# Mutations in a minibinder against MutT

The target is the DNA mismatch repair protein MutT from Bacillota.

Target sequence: MKKIILTTMCLICDNDGKYLVEKRIKKDWPGLTFPGGHVEDGENIVDSCIREVKEETGLDIFSPICVGYYEWNESDVRHLSILFKTNTFKGKIKSSKEGQVFFIDKNEIKNHKLSNDFHKILKKFE

Starting binder sequence: QRYAEFEDDATLRAILQQALRAMRRQLARLRAANRRADDGDDSDYGLDLSDFSERTLQENYDELQRFVADYLEQ

The predicted pose of the binder on its target:
Amino acid sequence: MKKIILTTMCLICDNDGKYLVEKRIKKDWPGLTFPGGHVEDGENIVDSCIREVKEETGLDIFSPICVGYYEWNESDVRHLSILFKTNTFKGKIKSSKEGQVFFIDKNEIKNHKLSNDFHKILKKFE
Amino acid sequence: QRYAEFEDDATLRAILQQALRAMRRQLARLRAANRRADDGDDSDYGLDLSDFSERTLQENYDELQRFVADYLEQ
């Protein structure tokens, strides 16, 4: 069986309908994506989602809702990202070393460089 | 830190089945909200999915269910 690596991604939507995005600066996957990352060994996936958002954005999110998944392959490894959504958050955005984080109008996303497959991930939330 | 890797399907299958159960509940809530909107009731009741397409959520559910059936069950 192919090895599977489990990740999370979270759409955080504010009261104006803007999406929280991360502009990644790493060379491997540059461009806009949602906050998220790898699930750690033994970690609950909801707790992983909350932890990754806190680490990357500074925000505390609440009751993220699983809304789908996205699968991609890299070499002989299958990646499976569990997709979450929430509009309930507290705190002040604090960008991390992973990249700049900001709210953007969803209609402006297409005007930016998107990380690989992000346009397909966006469709999971339409 | 150590990332979760799955070569044994049992743990991953349990995680994904939990996700499927959660998505089914969200579908039921979205359908109820859409019925209330059709009746002229625009109450959202705090649903994060109020602008989320019922068709898209159903398709996402079907895709994950198929993945679990095809990949994680022999």

Every structure and effect described here comes from a computed prediction, not a measurement.

## Asp48Ser

The binder's loop residue Asp48 rests on the target's Thr86 and Asn87, hydrogen bonding to Asn87 and, through its backbone, to Lys85. With Asp48Ser applied, predicted binding is maintained. Serine only grazes this patch, so those contacts seem to contribute little. The starting design remains the current lead.

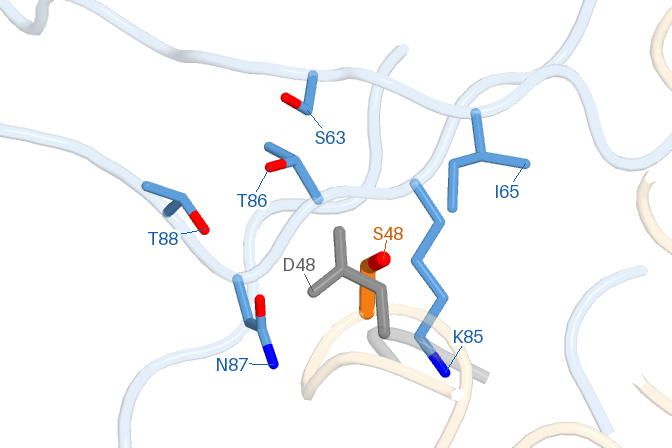
Asp48Ser near the target's Lys85, Thr86 and Asn87, with the old side chain gray, the new one orange and target residues blue. Here and below, any dashes link polar atoms that lie close in one sampled model; the text counts only contacts that most of the models share.

## Tyr71Glu

Tyr71, in the binder's second helix, lies against the target's Ile4 and Arg78. Where Tyr71Glu is made, the computed affinity climbs. Glutamate forms a salt bridge with Arg78, and a complementary charge probably suits that arginine better than a ring does. Elsewhere, the binder's Gln1 and Leu49 gain contacts while its Asp48 loses hydrogen bonds. This mutant becomes the current lead.

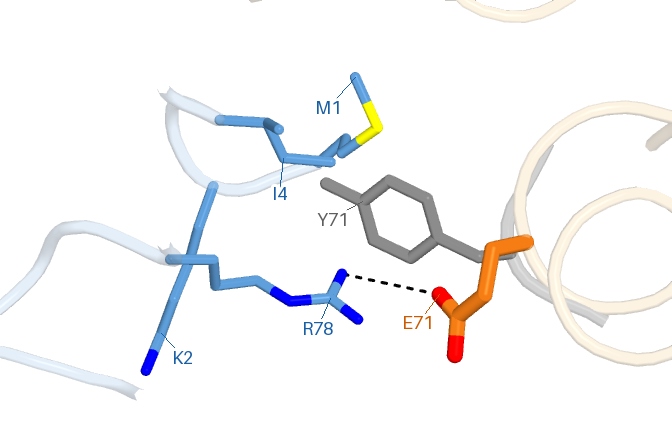
Tyr71Glu with the target's Ile4 and Arg78.

## Arg2Asn/Leu16Tyr/Asn60Leu

The binder's Arg2 makes a backbone hydrogen bond with the target's Asp41. Leu16, in the first helix, touches the target's Leu80, and Asn60, in the second, hydrogen bonds to the backbone of the target's Val67 and Lys124. Arg2Asn/Leu16Tyr/Asn60Leu yields a binder predicted to grip far less firmly than the current lead. No reliable placement on the target emerges. Leucine cannot replace asparagine's side-chain hydrogen bonds, and tyrosine may crowd position 16, but these effects cannot be separated.

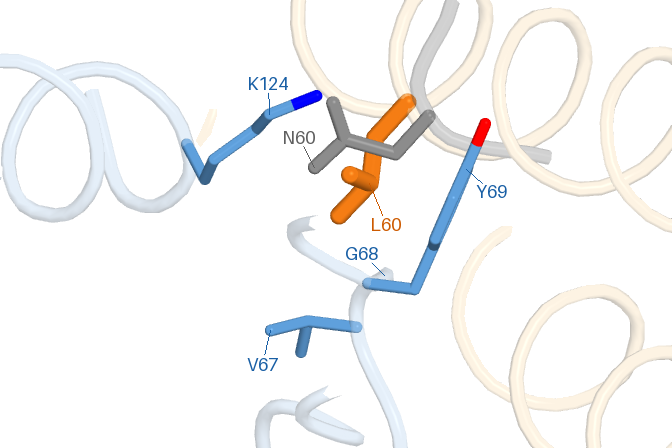
Asn60Leu, laid onto the earlier design's pose, with the target's Val67, Gly68 and Lys124.

## Ala4Phe/Glu5Val/Phe6Ile

In the binder's N-terminal segment, Ala4 and Phe6 pair with the backbone of the target's Val39 and Ile4 and touch its Val39 and Leu6, respectively. Glu5 forms a salt bridge with the target's Lys3. The complex bearing Ala4Phe/Glu5Val/Phe6Ile is predicted to be tighter than with the current lead.

The binder's Phe4 now contacts both Leu6 and Val39 of the target and adds a backbone hydrogen bond to Leu6. Its Val5 leans on the target's Lys3, and its Ile6 on the target's Ile4 and Leu6. Valine and isoleucine branch at the beta carbon and favor an extended backbone, so the three mutations may together improve strand-like pairing and hydrophobic packing. All three pass into the current lead.

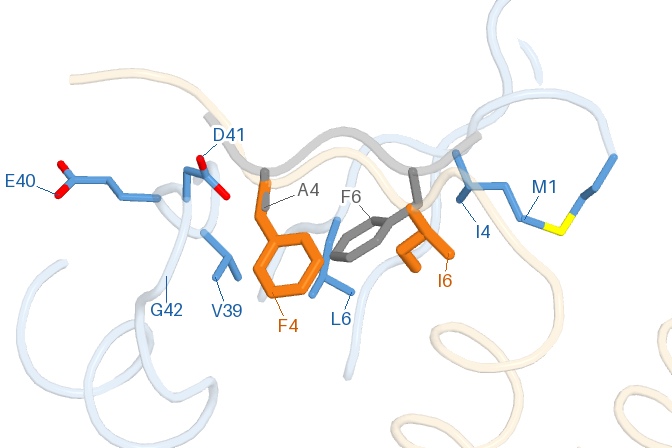
Ala4Phe and Phe6Ile with the target's Ile4, Leu6 and Val39.

## Gln18Thr/Thr56Val/Glu63Gln

The binder's Gln18 has no lasting target contact. In its second helix, Thr56 hydrogen bonds to the backbone of the target's Glu126, and Glu63 forms a salt bridge with the target's Lys124. Were the binder to take on Gln18Thr/Thr56Val/Glu63Gln, the expected result would be no real change in binding. Valine still touches Glu126 and the new glutamine hydrogen bonds to Lys124, which suggests that neutral contacts suffice here. The current lead stays.

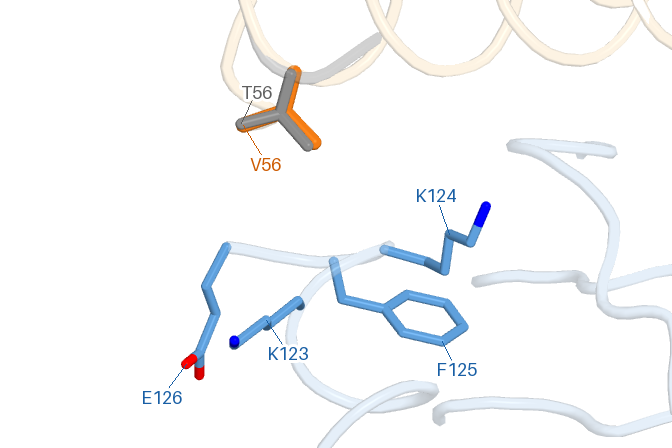
Thr56Val with the target's Lys124, Phe125 and Glu126.

## Leu12Ile

Leu12, in the binder's first helix, sits against the target's Met1 and Ile4. With Leu12Ile applied, predicted binding is reduced. Isoleucine reaches the target's Ile4, Leu6 and Leu80, but the binder's Arg2 and Phe4 lose their backbone hydrogen bonds to the target's Asp41 and Leu6. Moving the branch point may shift the helix enough to disturb the N-terminal pairing.

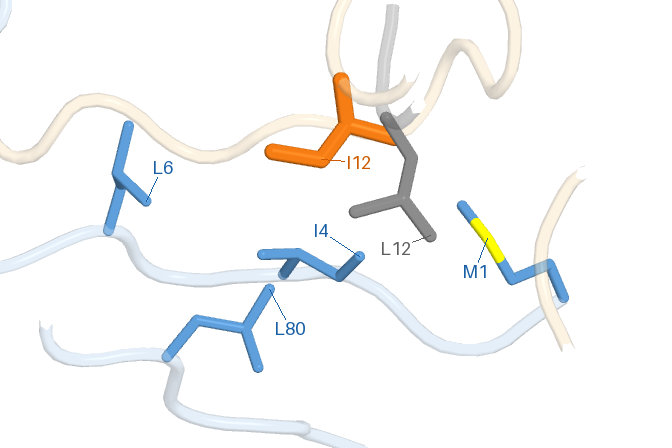
Leu12Ile with the target's Met1, Ile4, Leu6 and Leu80.

## Met23Phe

Met23, further along that helix, lies across the target strand at Cys66, Val67 and Gly68. Where Met23Phe is made, the modelled affinity falls steeply. Phenylalanine keeps only the Val67 and Gly68 contacts. A broad, rigid ring probably fits poorly where the helix lies close to the strand.

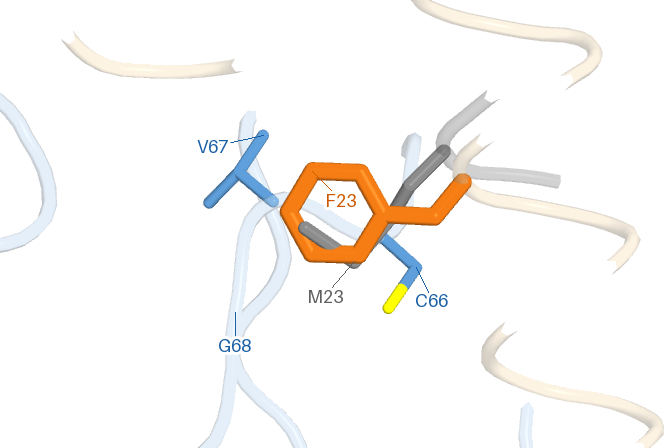
Met23Phe with the target's Cys66, Val67 and Gly68.

## Glu7Gln/Asp8Tyr/Phe52Asp

Among the binder's loop residues, Glu7 touches the target's Lys3, Asp8 brushes its Met1, and Phe52 nestles among its Val67, Lys85, Lys124 and Phe125. Glu7Gln/Asp8Tyr/Phe52Asp yields a binder expected to hold the target much less firmly than the current lead.

The new glutamine touches the target's Met1, and tyrosine reaches its Lys2, Ile4 and Arg78, but the binder's Arg2 and Phe4 lose backbone hydrogen bonds. Aspartate gives up the ring's contacts and merely skims the target's Glu126, a like charge. Either region could account for the loss.

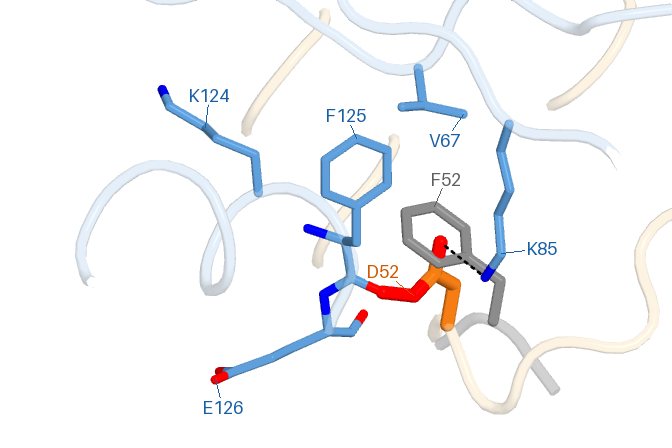
Phe52Asp with the target's Val67, Lys85, Lys124, Phe125 and Glu126.

## Asp41Gly/Phe52Gln/Glu59Arg

The binder's Asp41 and Glu59 make no persistent target contact, while its Phe52 occupies the patch around the target's Val67 and Phe125. The predicted complex bearing Asp41Gly/Phe52Gln/Glu59Arg is about as tight as with the current lead, which stays. Glutamine also abandons the patch, so the ring is not indispensable. The binder's Arg59 now hydrogen bonds to the backbone of the target's Lys123 and Glu126 and may compensate, though it is not tested alone.

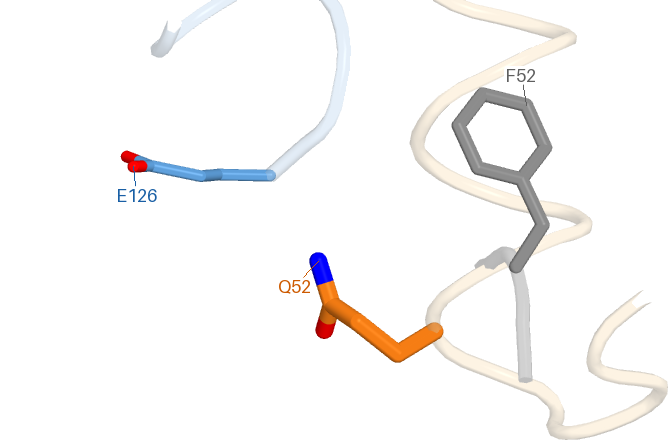
Phe52Gln near the target's Glu126, with the old binder laid onto the new pose.

## Tyr3Ala/Asp8Leu/Asp48Ala

The binder's Tyr3 rests on the target's His38, its Asp8 brushes the target's Met1, and its Asp48 meets the target's Lys85, Thr86 and Asn87. Were the binder to take on Tyr3Ala/Asp8Leu/Asp48Ala, the prediction would be weaker binding.

Alanine at position 3 touches the target's Ile5 and His38, leucine pairs with the backbone of its Lys2, and alanine at position 48 touches its Ile65. However, the binder's Arg2 and Phe4 again lose backbone hydrogen bonds. Since position 48 tolerates serine, the N-terminal mutations are the likelier cause.

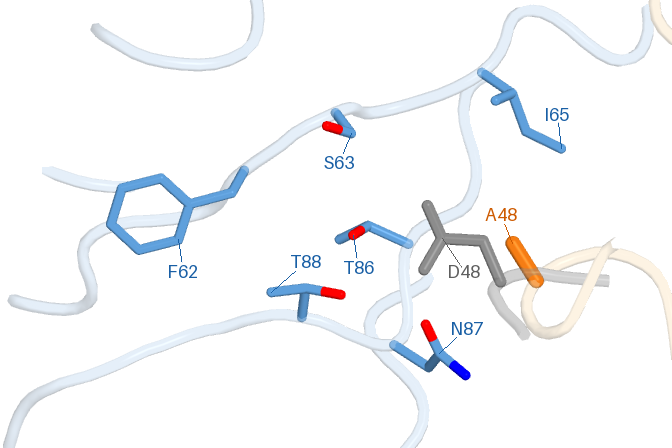
Asp48Ala with the target's Ile65, Thr86 and Asn87.

## Arg2Asn

The binder's Arg2 meets the target's Asp41 backbone to backbone. With Arg2Asn applied alone, binding is predicted to hold steady. Asparagine keeps the hydrogen bond, which needs no particular side chain. This points toward Leu16Tyr, Asn60Leu or their combination as the problem in the earlier triple mutant.

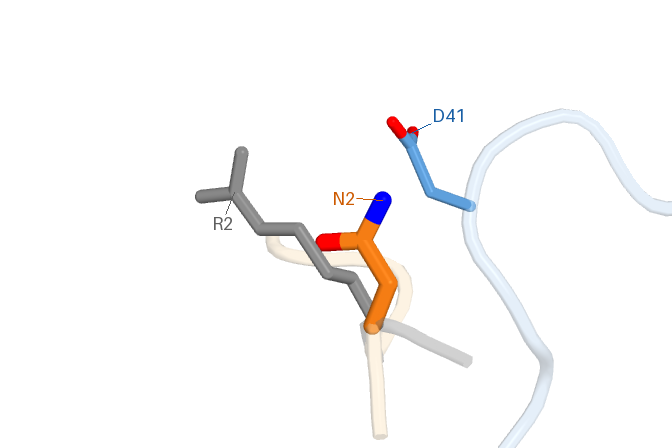
Arg2Asn with the target's Asp41.

## Thr56Val

The binder's Thr56 touches the target's Glu126 and hydrogen bonds to its backbone. Where Thr56Val is made alone, the computed affinity is preserved. Valine has a similar shape without the hydroxyl and touches the target's Phe125 and Glu126, so packing may offset the missing bond. Neither this mutation nor Arg2Asn enters the current lead.

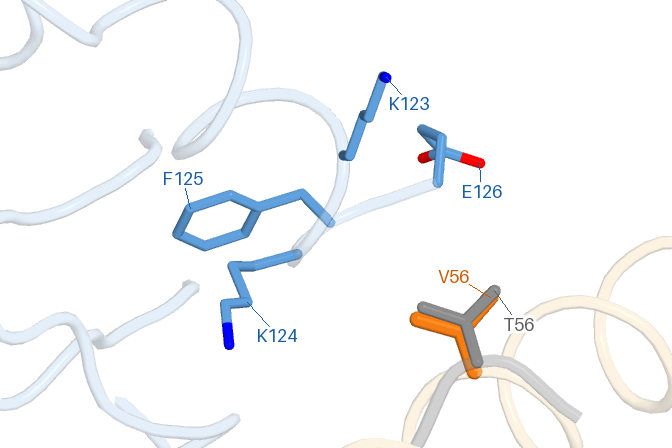
Thr56Val with the target's Phe125 and Glu126.

## Met23Leu

The binder's Met23 spans the target's Cys66, Val67 and Gly68. Met23Leu yields a binder predicted to grip about as firmly as the current lead, which is retained. Like phenylalanine, leucine touches only Val67 and Gly68. The ring's bulk or rigidity therefore explains Met23Phe better than the lost Cys66 contact does.

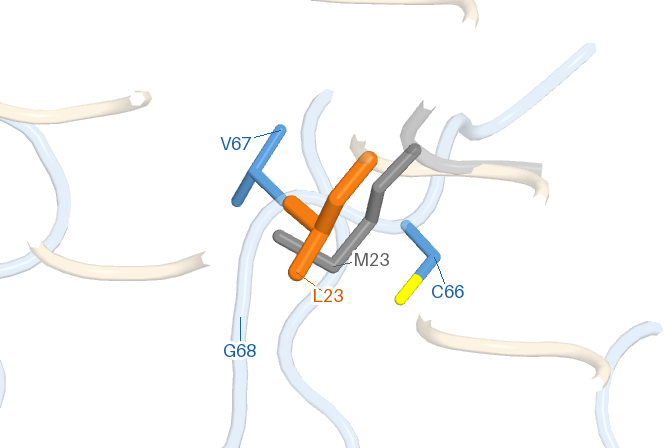
Met23Leu with the target's Cys66, Val67 and Gly68.

## Glu7Tyr/Glu63Asp/Leu64Pro

The binder's Glu7 touches the target's Lys3. In the second helix, Glu63 pairs with the target's Lys124 and Leu64 leans on its Tyr69. The complex bearing Glu7Tyr/Glu63Asp/Leu64Pro is expected to be far looser than with the current lead. No dependable binding geometry is found. Proline lacks the backbone NH that a helix needs, making it the main suspect, although the other mutations may contribute.

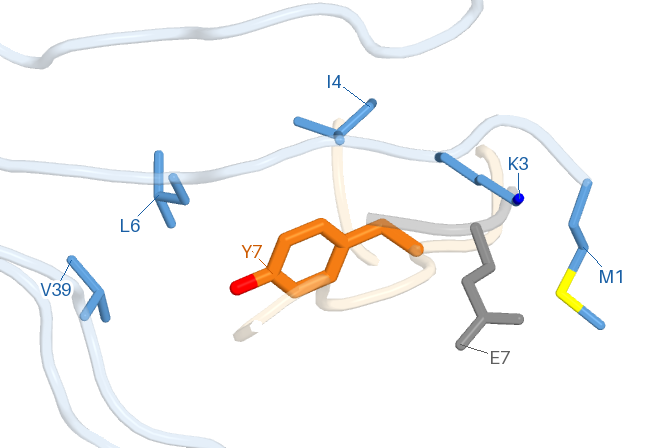
Glu7Tyr with the target's Met1, Lys3 and Ile4.

## Arg2Glu/Tyr3Phe/Leu16Thr

The binder's Arg2 bonds to the backbone of the target's Asp41, its Tyr3 rests on the target's His38, and its Leu16 now only grazes the target's Leu80. Were the binder to take on Arg2Glu/Tyr3Phe/Leu16Thr, predicted binding would be essentially unchanged. All three contacts survive, even with glutamate near a like charge. Neither the charge at position 2 nor the hydroxyl at position 3 seems important. The current lead stays.

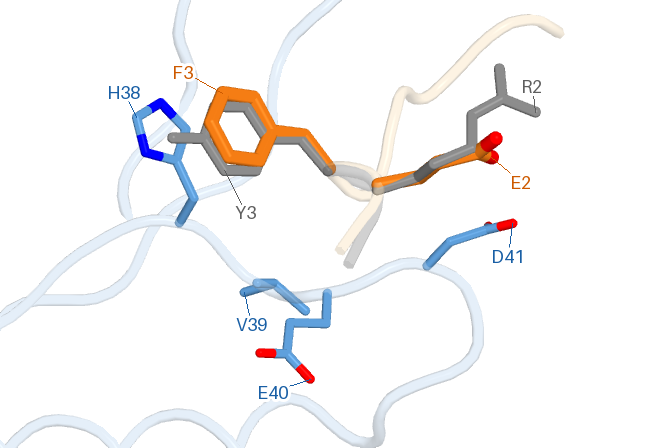
Arg2Glu and Tyr3Phe with the target's His38 and Asp41.

## Phe4Tyr/Ile6Val/Thr56Asn

The binder's Phe4 packs and pairs with the target's Leu6 and Val39, its Ile6 contacts the target's Ile4 and Leu6, and its Thr56 bonds to the target's Glu126. With Phe4Tyr/Ile6Val/Thr56Asn applied, modelled binding is greatly reduced.

Tyrosine leaves Leu6 and lies against the target's Val39, Glu40 and Asp41, while valine keeps only its backbone bond to Ile4. Asparagine preserves the Glu126 contacts. The likely cost is the lost hydrophobic packing at positions 4 and 6, whose shares cannot be separated.

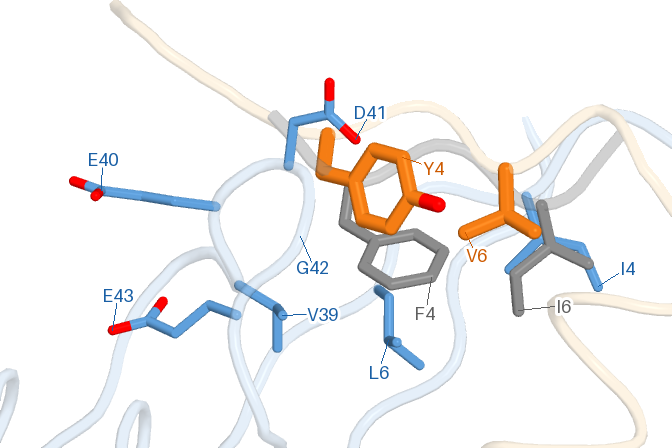
Phe4Tyr and Ile6Val with the target's Ile4, Leu6, Val39, Glu40 and Asp41.

## Ile15Glu/Asp48Ser/Phe52Asn

Ile15, in the binder's first helix, touches the target's Ile45. The binder's Asp48 lies by the target's Thr86 and Asn87, and its Phe52 by the target's Val67 and Phe125. Where Ile15Glu/Asp48Ser/Phe52Asn is made, predicted affinity drops sharply.

Glutamate still meets Ile45, serine and asparagine largely disengage, and the binder's Arg2 and Phe4 lose backbone hydrogen bonds. A charge against a hydrophobic side chain is a plausible cause, as is losing the Phe52 ring without compensation.

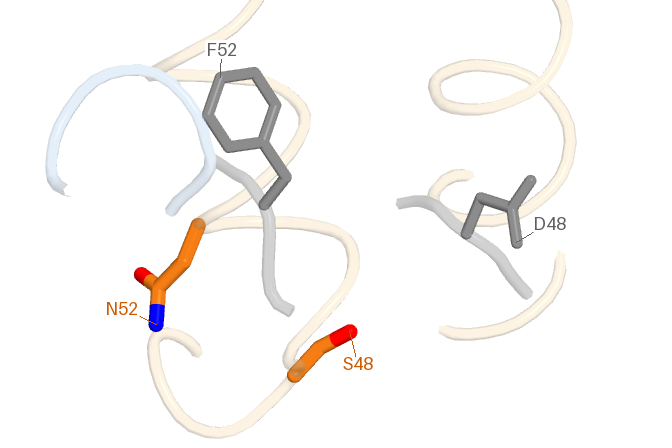
Phe52Asn and Asp48Ser, with the old binder laid onto the new pose and no target residue close enough to draw.

## Phe4Arg

The binder's Phe4 bridges the target's Leu6 and Val39. Phe4Arg yields a binder computed to grip less firmly than the current lead. Arginine keeps the Val39 contacts but loses both the packing and the backbone bond to Leu6. This single mutation supports the inference that position 4 favors a hydrophobic side chain that reaches both residues.

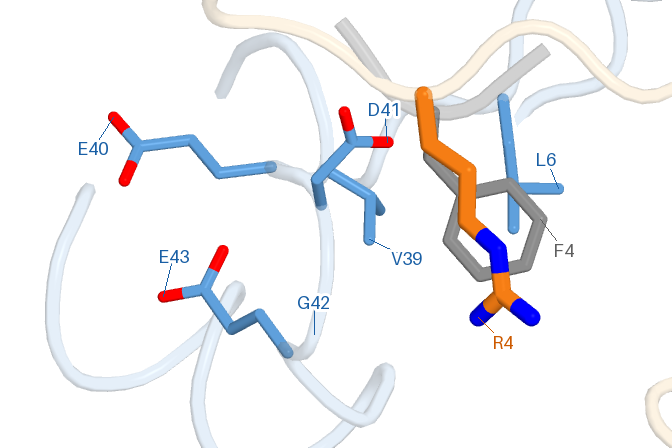
Phe4Arg with the target's Leu6 and Val39.

## Gln74Glu

Gln74, the binder's last residue, has no stable contact with the target. The complex bearing Gln74Glu is predicted to be about as tight as with the current lead. Glutamate also stays clear of the target, so its charge probably matters little, and the mutation is not kept.

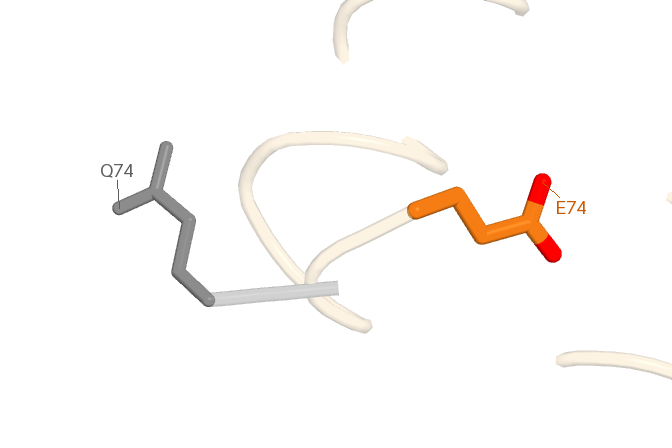
Gln74Glu, with the old binder laid onto the new pose and no target residue near enough to draw.

## The final design and the target's preferences

The best design overall carries Ala4Phe/Glu5Val/Phe6Ile/Tyr71Glu and is predicted to bind far better than the starting binder.

Final binder sequence: QRYFVIEDDATLRAILQQALRAMRRQLARLRAANRRADDGDDSDYGLDLSDFSERTLQENYDELQRFVADELEQ

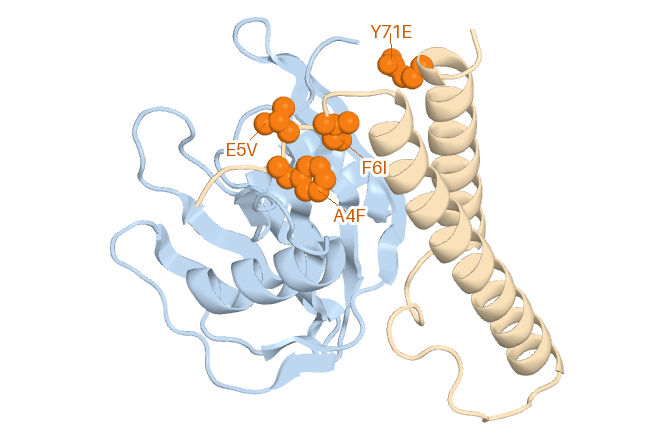
The whole final complex, with the target pale blue, the binder pale orange and the side chains that differ from the start as orange spheres.

The predictions favor an extended binder N-terminus that pairs with the backbone of the target's Ile4, Leu6, Val39 and Asp41. Phenylalanine at binder position 4, in company with Val5 and Ile6, suits this hydrophobic surface. The first helix does well with leucine at 12, a nonpolar residue at 15, and methionine or leucine at 23. In the second helix, the predictions favor glutamate at 71 opposite the target's Arg78 and suggest keeping Asn60 for its bonds to the target's backbone. Binder positions 2, 48, 56 and 74 tolerate the single substitutions tried, and Phe52 appears replaceable in one combination.

The predictions disfavor arginine at binder position 4, isoleucine at 12 and phenylalanine at 23. Less certainly, they argue against a charge at 15, proline in the second helix, and any mutation that gains contacts at the expense of the N-terminal backbone pairing.